Interviewer: The target is an OmpA family protein from Ralstonia: MVDLSFAPGSAQLTTAERVKLVRLLEMIKEKWCPLEGVGVSSHVDATEAADAPARAALAKKRADEVVSELKAFGVPSHILYAESDKHVARPLPWTGIVEVEAVGGSYQMPCPSPQNEHGFHVPVGH

The starting nanobody, numbered sequentially, is: QVQLQESGGGLVQPGGSLRLSCAASGTNARLNYMGWYRQAPGKERELVASIRSRGTIIYAESVEGRFTISRDNVKNTLYLQMNSLKPEDTAMYYCRDLVRGSWGQGTQVTVSS

A model of the two together, with the target as the first chain:
């Protein structure tokens, strides 16, 4: 799991945050057989945007930017899932954060799941 | 592969309570970022509540203060405690693993006098 921070009101993914993603993805290539899923979760609270549509729009833009980067690094789109706030009932304990979580099977040598062109072991049948 | 099985739905009177369960099974049946969704007839499926691996919880505005999401990582079971139920809570309720994208088959909740 990794937390990606955004400046207030911004959906731009900085170089420092891209480095966090690269480190996560290298760990995934080494440890997951297979990589079963990558989840992206984006939340914006009232301190960043006063009304719910504005919060949802910013949260979605941030999630979309992170999803785009994960795809560019070779995460298959069919195991990549994103959630952004539509109706937030309580403030989150942190703002301007997109969480990225990956899950997969136990590492085995050699991994029976084939690697894709970017080095990820994906489930058989995809 | 992870399989999700919901239970605990049923018919209840307005103001009543139900507790939904979602048991995860299969290879690597750990709970991750998990959520409850619902779909009423003729409506789109909507998020009701979610709980992240670090424990951060989100509720839809329509259920805040009435519903409580929780989980047991030893049993790999997700819960939704539903209190002060209203007729508008009538829907099929689905458990989802938001990292794997997996869905359960759903459990029906009907709130009717």
């Amino acid at each position: 799991m990794v937390d990606l921070s955004f400046a207030p009101g911004s959906a731009q993914l900085t170089t420092a945050e891209r480095v966090k993603l690269v480190r996560l993805l290298e760990m995934i290539k080494e440890k997951w057989c297979p990589l079963e899923g990558v989840g992206v979760s984006s939340h914006v609270d009232a301190t960043e945007a006063a009304d719910a549509p504005a919060r949802a729009a910013l949260a979605k833009k941030r999630a979309d930017e992170v999803v785009s980067e994960l795809k560019a690094f070779g995460v298959p789109s069919h195991i990549l899932y994103a959630e952004s706030d539509k109706h937030v009932a309580r403030p989150l304990p942190w703002t301007g954060i997109v969480e990225v979580e990956a899950v997969g099977g136990s590492y085995q040598m050699p991994c029976p799941s084939p690697q894709n062109e970017h080095g990820f072991h994906v489930p058989v049948g995809h | 592969q992870v399989q999700l099985q919901e239970s605990g739905g049923g018919l209840v009177q307005p103001g009543g309570s139900l507790r939904l369960s979602c048991a995860a099974s299969g290879t690597n049946a750990r709970l991750n970022y998990m959520g409850w969704y619902r779909q009423a007839p003729g409506k789109e499926r909507e998020l009701v509540a979610s709980i992240r691996s670090r424990g951060t919880i989100i509720y839809a505005e329509s259920v805040e203060g009435r519903f409580t999401i929780s989980r047991d990582n030893v049993k790999n079971t997700l819960y939704l405690q539903m209190n002060s139920l209203k007729p508008e809570d009538t829907a099929m309720y689905y458990c989802r693993d938001l990292v794997r994208g997996s869905w359960g088959q759903g459990t029906q909740v009907t709130v009717s006098s």

Designer: Nothing here is measured; every structure and outcome is a computed prediction.

Interviewer: Tell me if Tyr33Ile/Gly101Leu compromises binding.

Designer: Yes, predicted binding suffers. The binder's Tyr33, in CDR1, hydrogen-bonds to target Ser41 and rests against Glu83. Isoleucine only grazes target Gly39, Glu101 and Val103, while Leu101 in CDR3 brushes target His78. The pose shifts, and the binder's Arg52 gives up its salt bridge with target Glu99 to Arg54. Either mutation could be responsible.

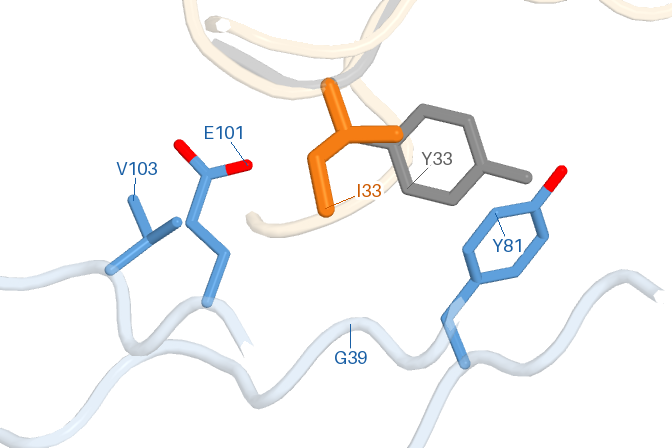
Tyr33Ile near target Gly39, Glu101 and Val103, with the old binder laid onto the new pose; old side chains are gray, new ones orange and target residues blue. The close-ups each come from a single predicted structure, whose polar contacts are dashed; only those that persist from model to model count as bonds in the text.

Interviewer: Is Gly101Ile worse at binding than the incumbent, still our starting design?

Designer: Yes, it's predicted to be worse. The binder's Gly101 only skims target Tyr81, yet with isoleucine there is no reliable pose. Perhaps CDR3 needs glycine's flexibility or small size here.

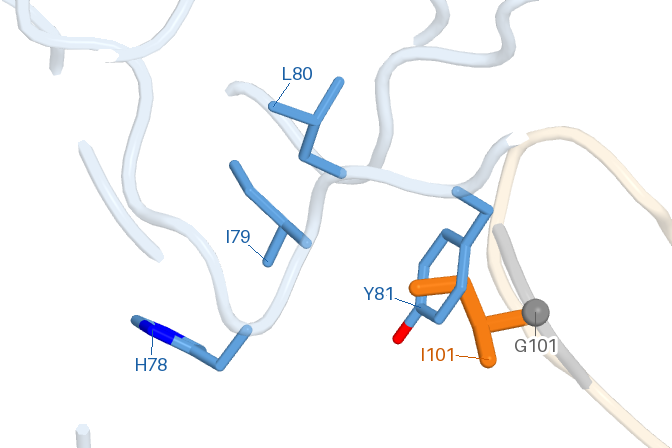
Gly101Ile, laid onto the earlier pose, beside target His78 and Tyr81.

Interviewer: Does Ile57Leu leave binding better or worse?

Designer: Neither; predicted binding is about equal, so the incumbent stays. This CDR2 position goes from grazing target Arg90 to a backbone hydrogen bond with it, which requires no particular side chain.

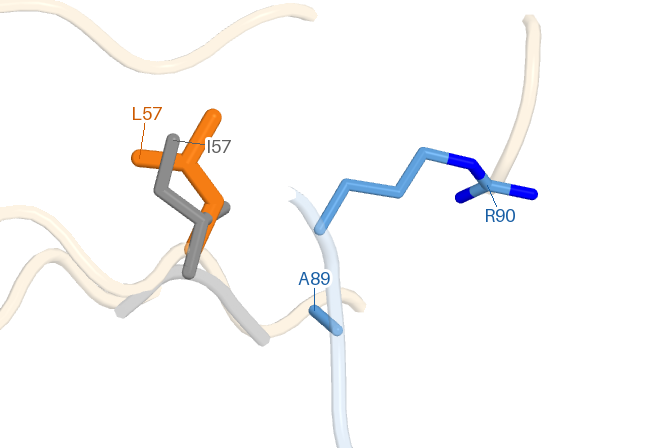
Ile57Leu beside target Ala89 and Arg90.

Interviewer: Would Arg52Phe outcompete the incumbent for the target?

Designer: No, it's expected to lose. Arg52 in CDR2 hydrogen-bonds to target Ser41 and His43 and pairs with Glu99. Phenylalanine can do none of that, which may be why no convincing pose emerges.

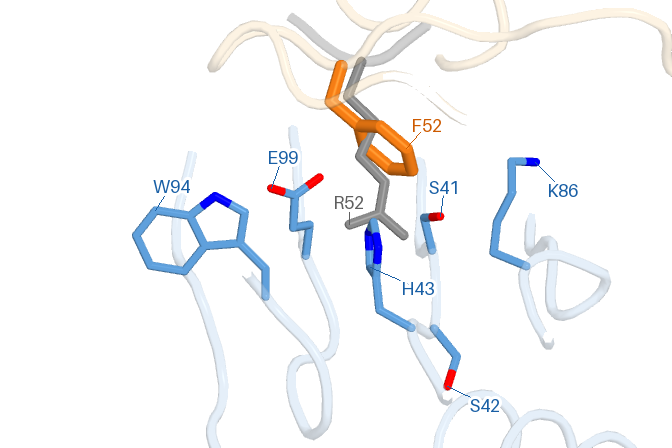
Arg52Phe with target Ser41, His43 and Glu99.

Interviewer: Does Arg52Pro/Arg54His compromise binding?

Designer: Yes, severely, in the prediction, and the pose is uncertain. Besides Arg52's contacts, this removes the binder's Arg54, which lies against target Met1 and forms a salt bridge with Asp3. Taking both charges away from an acidic surface is probably costly, and proline may also distort CDR2.

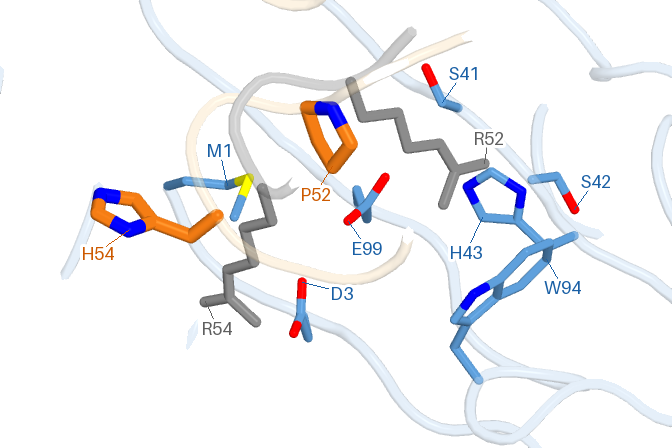
Arg52Pro/Arg54His with target Met1, Asp3 and Glu99.

Interviewer: Is Thr56Tyr/Gly101Phe a worse binder than the incumbent?

Designer: Yes, it's modelled as worse. Thr56 in CDR2 sits against target Trp94, but the variant has no trustworthy pose to show whether a ring could stack there. The binder's Gly101 is replaced too, so I can't single out tyrosine.

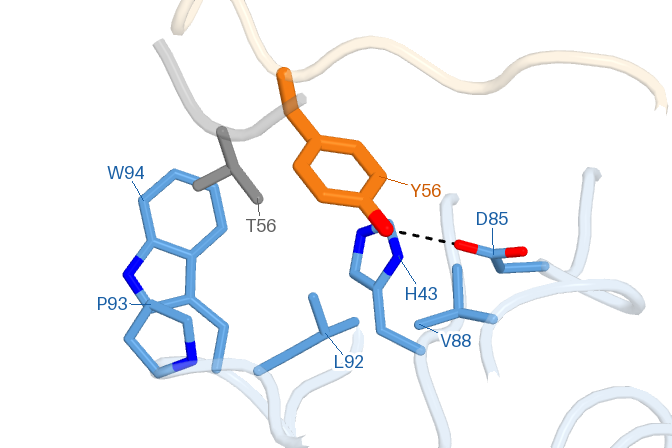
Thr56Tyr near target Leu92, Pro93 and Trp94.

Interviewer: Tell me whether Tyr59Trp/Leu98Phe leaves binding better or worse.

Designer: Better, by prediction, and it becomes the incumbent. In CDR3, Phe98 presses against target Glu83 as leucine did. In CDR2, Trp59 brushes target His87 and Arg90, much like tyrosine. Larger rings may fill space better, but the contacts don't explain the gain or say which mutation supplies it.

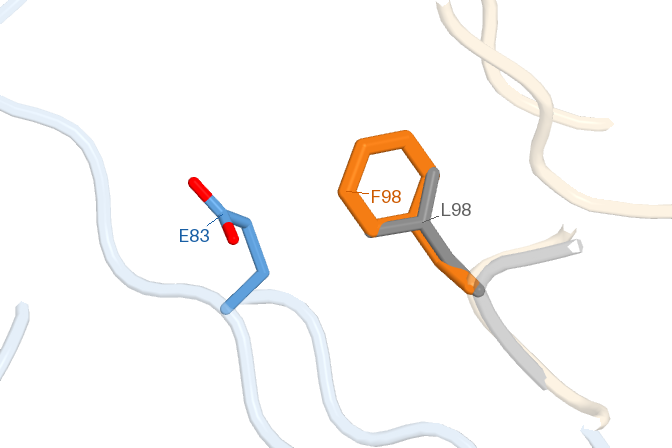
Leu98Phe against target Glu83.

Interviewer: Would Tyr33Phe/Ser53Met outcompete this incumbent?

Designer: No, it's predicted to lose badly. Binder position 33 goes from resting on target Ser41 and Glu83 to only light contact with Ser41 and Glu101. In CDR2, Ser53's hydrogen bond to target Glu101 becomes mere packing by methionine. Both mutations remove a hydroxyl, which this polar surface plausibly tolerates poorly.

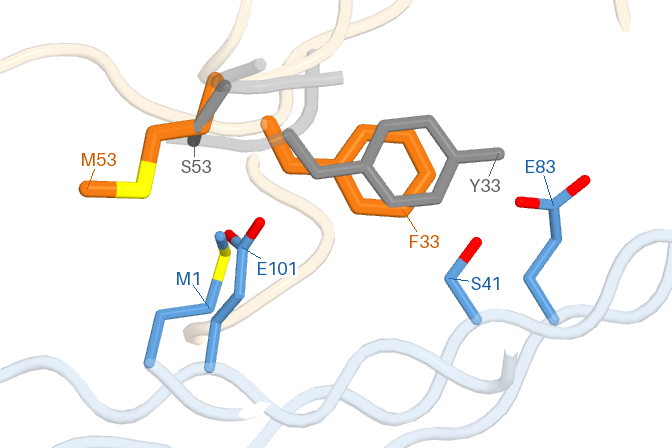
Tyr33Phe/Ser53Met with target Ser41, Glu83 and Glu101.

Interviewer: Tell me if Ile57Thr compromises binding.

Designer: It doesn't; predicted binding strengthens, and we carry it forward. The incumbent's Ile57 has a backbone hydrogen bond to target Arg90, whereas threonine just grazes Trp94. However, the binder's Arg52 and Ile58 now settle against target Trp94, and Tyr33 against His43. The benefit looks indirect, perhaps a reseating of CDR2.

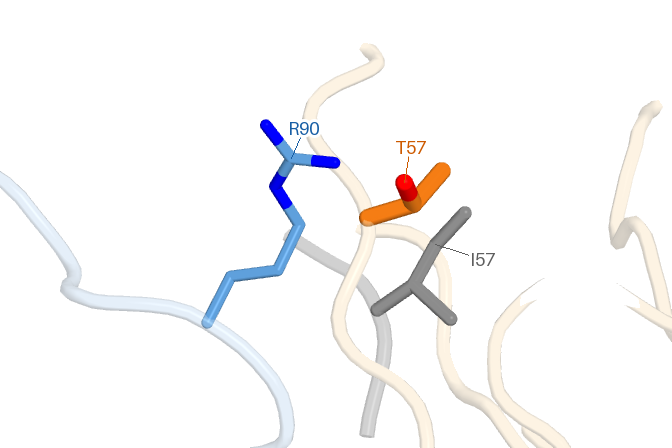
Ile57Thr near target Arg90.

Interviewer: Is Thr56Phe/Val99Lys worse than the incumbent?

Designer: Yes, far worse in the prediction, with no dependable pose. Val99 in CDR3 makes a backbone hydrogen bond with target Val38 and nestles against Val38, Glu101, Ala102 and Val103. A long, charged lysine probably suits that largely nonpolar patch poorly, though replacing Thr56 beside target Trp94 may contribute.

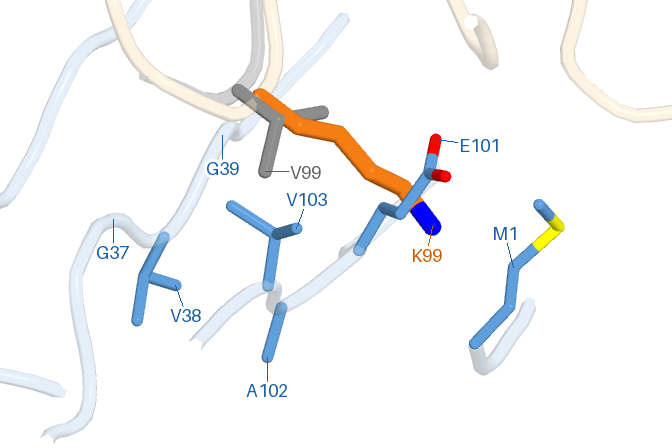
Val99Lys, laid onto the earlier pose, near target Val38, Ala102 and Val103.

Interviewer: Does Ser50Asp/Thr56Leu/Val99Phe leave binding better or worse?

Designer: Worse, as modelled. In CDR2, position 50 has no lasting target contact either way, and Leu56 keeps the contact with Trp94. Phe99 lies on target Gly39, Glu101 and Val103 but loses the backbone bond to Val38, and the binder's framework Tyr37 loses its hydrogen bond to Glu83. The ring may hold the backbones apart, though its effect isn't isolated.

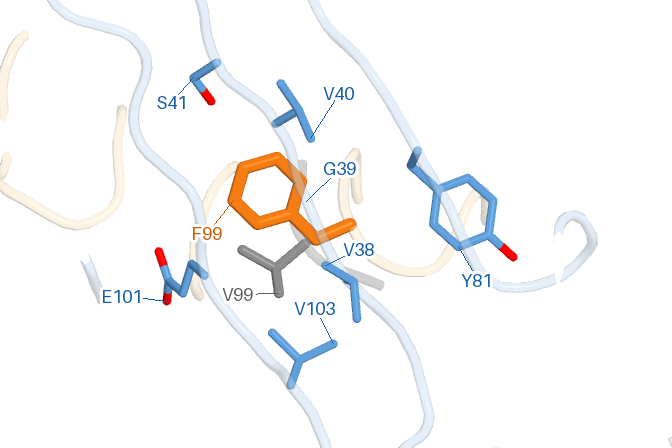
Val99Phe with target Val38, Gly39, Glu101 and Val103.

Interviewer: Would Thr56Arg outcompete the incumbent?

Designer: No, it's expected to lose. Arginine keeps the contact with target Trp94 and adds salt bridges to Asp3 and Glu99, while the binder's Glu64 pairs with target Arg90. Those gains don't explain a loss. Possibly it crowds positive charge beside the binder's Arg54 and Arg52, which already use the same acids.

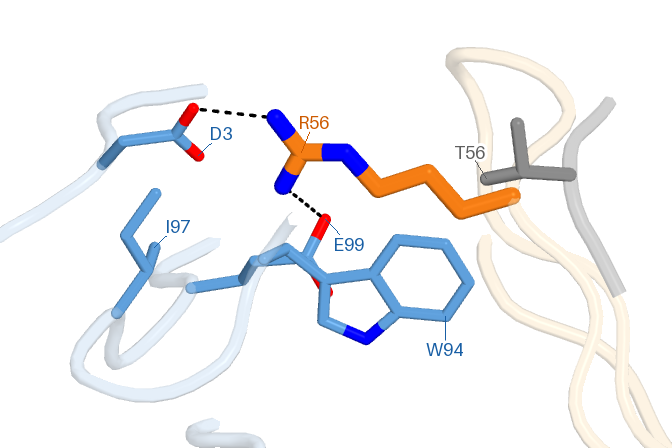
Thr56Arg with target Asp3, Trp94 and Glu99.

Interviewer: Does Ser53His/Gly101Leu compromise binding?

Designer: Yes, heavily, according to the prediction, and no clear pose remains. The variant replaces the small serine that hydrogen-bonds to target Glu101, and again adds bulk at the binder's Gly101, near target Tyr81. Crowding at either site is plausible.

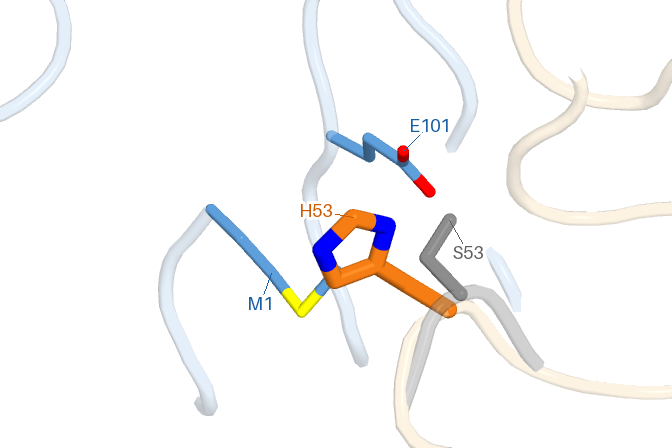
Ser53His, laid onto the earlier pose, near target Met1 and Glu101.

Interviewer: Is Tyr33Leu/Arg54Lys/Arg96Asn a worse binder than the incumbent?

Designer: Yes, it's computed to be much worse, without a credible pose. Tyr33 was lying against target Ser41 and His43, and Arg54 against Met1 and Asp3; Arg96 in CDR3 had no stable contact. Lysine keeps the charge but lacks arginine's broad hydrogen-bonding group. I can't apportion the loss.

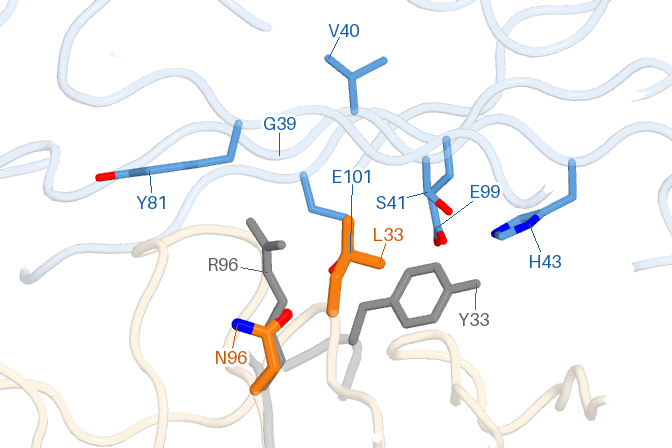
Tyr33Leu/Arg96Asn near target Ser41, His43 and Tyr81.

Interviewer: Tell me whether Asn28Ser/Arg52Leu leaves binding better or worse.

Designer: Predicted binding is worse. Asn28 in CDR1 only skims target Glu36, Gly104 and Gly105, and serine makes no lasting contact. Leu52 still meets target Trp94 but abandons Glu99, while the binder's Tyr33 and Ile58 slip off His43 and Trp94, respectively. I suspect position 52 needs a polar group for Glu99.

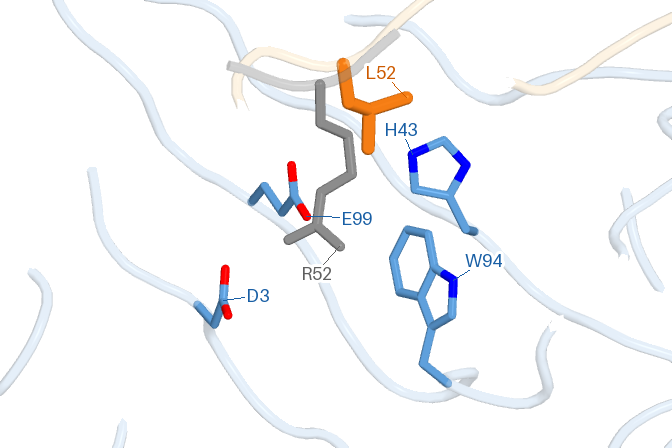
Arg52Leu with target His43, Trp94 and Glu99.

Interviewer: Would Asn28Arg/Ile58Pro outcompete the incumbent?

Designer: No, it's predicted to lose. Arg28 gains a salt bridge to target Glu36 and leans on Gly105. But Ile58 in CDR2 was packed against target Leu92 and Trp94, and proline leaves both. That hydrophobic contact, or the backbone shape supporting it, may be worth more than the new charge pair.

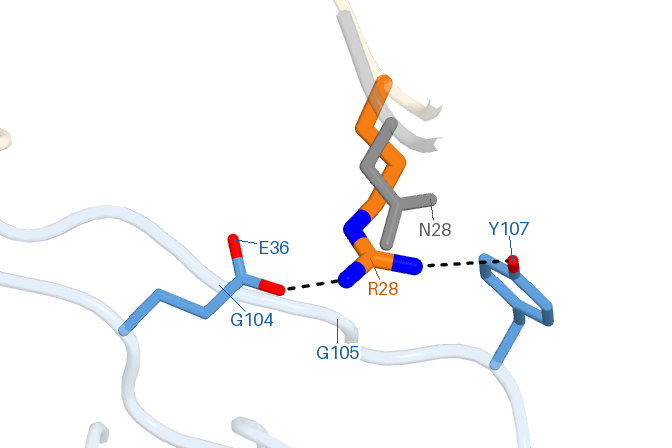
Asn28Arg with target Glu36, Gly104 and Gly105.

Interviewer: Tell me if Ser53Val/Arg54Val compromises binding.

Designer: Yes, predicted binding falls sharply, and the pose is unresolved. Valines can supply neither Ser53's hydrogen bond to target Glu101 nor Arg54's salt bridge to Asp3. The likely lesson is that these acids need polar partners in CDR2.

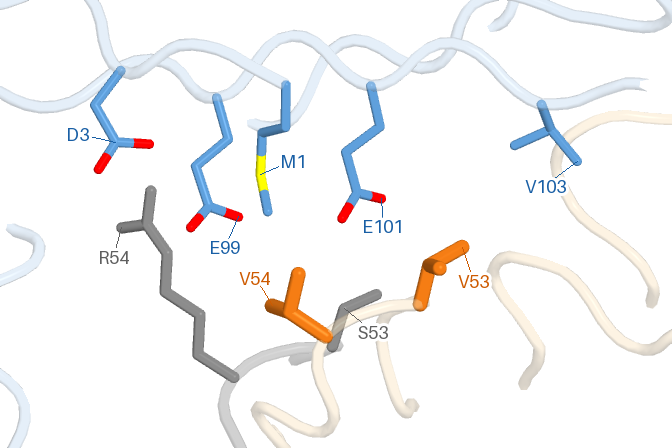
Ser53Val/Arg54Val with target Met1, Asp3 and Glu101.

Interviewer: Is Tyr33Asn/Arg52Asn/Thr56Arg worse than the incumbent?

Designer: No, it's predicted to be better, and it takes over. Where Tyr33 packed against target Ser41 and His43, Asn33 hydrogen-bonds to Ser41, Lys86 and Glu99, and makes a backbone hydrogen bond with Glu101. Asn52 replaces the salt bridge to target Glu99 with a hydrogen bond, while Arg56 pairs with Asp3 and Glu99 and lies on Trp94. The binder's framework Tyr37 and Leu47 also engage target Asp85.

Interviewer: Why would Thr56Arg fare differently here?

Designer: Perhaps a short, neutral Asn52 relieves the crowding of positive charge while still serving target Glu99. Asn33's hydrogen bonds could matter just as much, so the credit belongs to the combination.

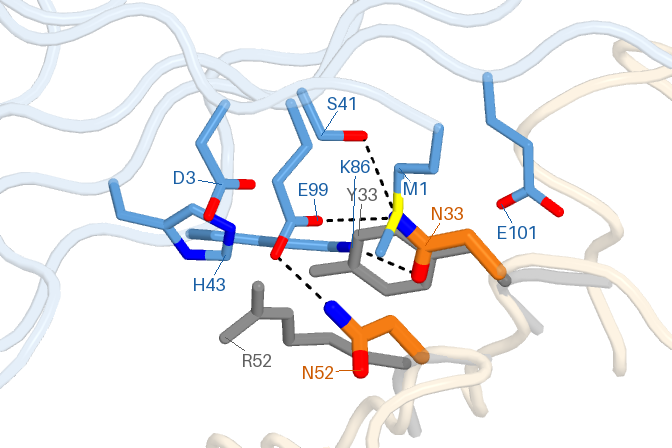
Tyr33Asn/Arg52Asn with target Ser41, Lys86, Glu99 and Glu101.

Interviewer: Does Asn52Lys/Phe98Tyr leave binding better or worse?

Designer: Much worse, by prediction. Lys52 reaches target His43 and Glu83 but only packs against Glu99, losing the hydrogen bond. Tyr98 keeps phenylalanine's contact with target Glu83 but not with Lys86. The binder's Asn33 and Ile58 also lose Lys86, and Arg54 loses its hydrogen bond to Met1's backbone. Restoring charge near Arg56, or adding the hydroxyl, may disrupt this network.

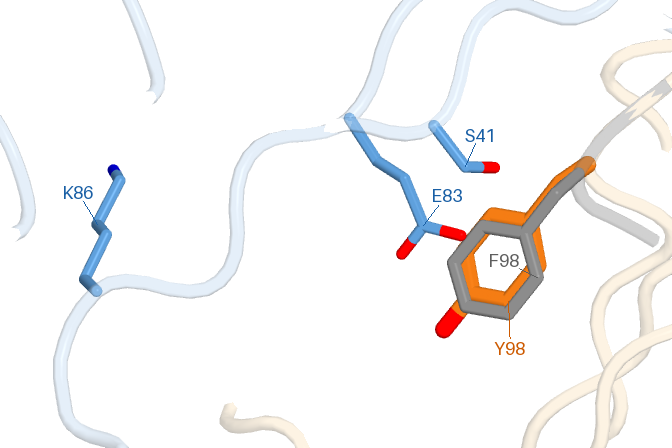
Phe98Tyr with target Ser41, Glu83 and Lys86.

Interviewer: Which design comes out best overall?

Designer: The one carrying Tyr33Asn/Arg52Asn/Thr56Arg/Ile57Thr/Tyr59Trp/Leu98Phe. It's predicted to bind far better than the start, with a confidently modelled interface. Its sequence is: QVQLQESGGGLVQPGGSLRLSCAASGTNARLNNMGWYRQAPGKERELVASINSRGRTIWAESVEGRFTISRDNVKNTLYLQMNSLKPEDTAMYYCRDFVRGSWGQGTQVTVSS

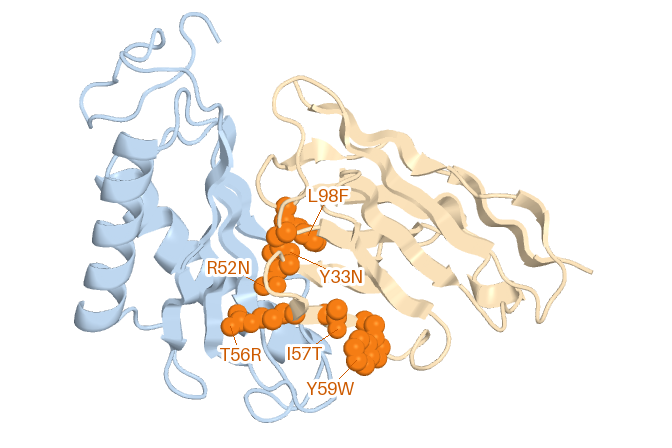
The final complex, with the target pale blue, the binder pale orange and side chains that differ from the start as orange spheres.

Interviewer: What does this target want from a binder?

Designer: The predictions favor polar partners for its acidic strands. Binder Asn33 and Asn52 hydrogen-bond to target Glu99, with Asn33 also reaching Ser41 and Lys86. Binder Arg54 and Arg56 cover target Asp3, Arg96 pairs with Glu83, and Arg100 with Glu36, though some of these are never tested alone.

They also favor well-fitted nonpolar contacts: a compact Val99 where the binder's backbone bonds to target Val38, Phe98 against target Glu83 and Lys86, and Ile58 against His43, Lys86 and Leu92. Binder Thr57 seems to help indirectly, and Trp59 rests on target Arg90.

They disfavor nonpolar replacements at binder positions 33 and 52 through 54, bulk at 99 or 101, and proline at 58, although much of that evidence comes from combined mutations. Positive charges at both 52 and 56 also fare poorly, so an added salt bridge is favored only when the residues around it suit it.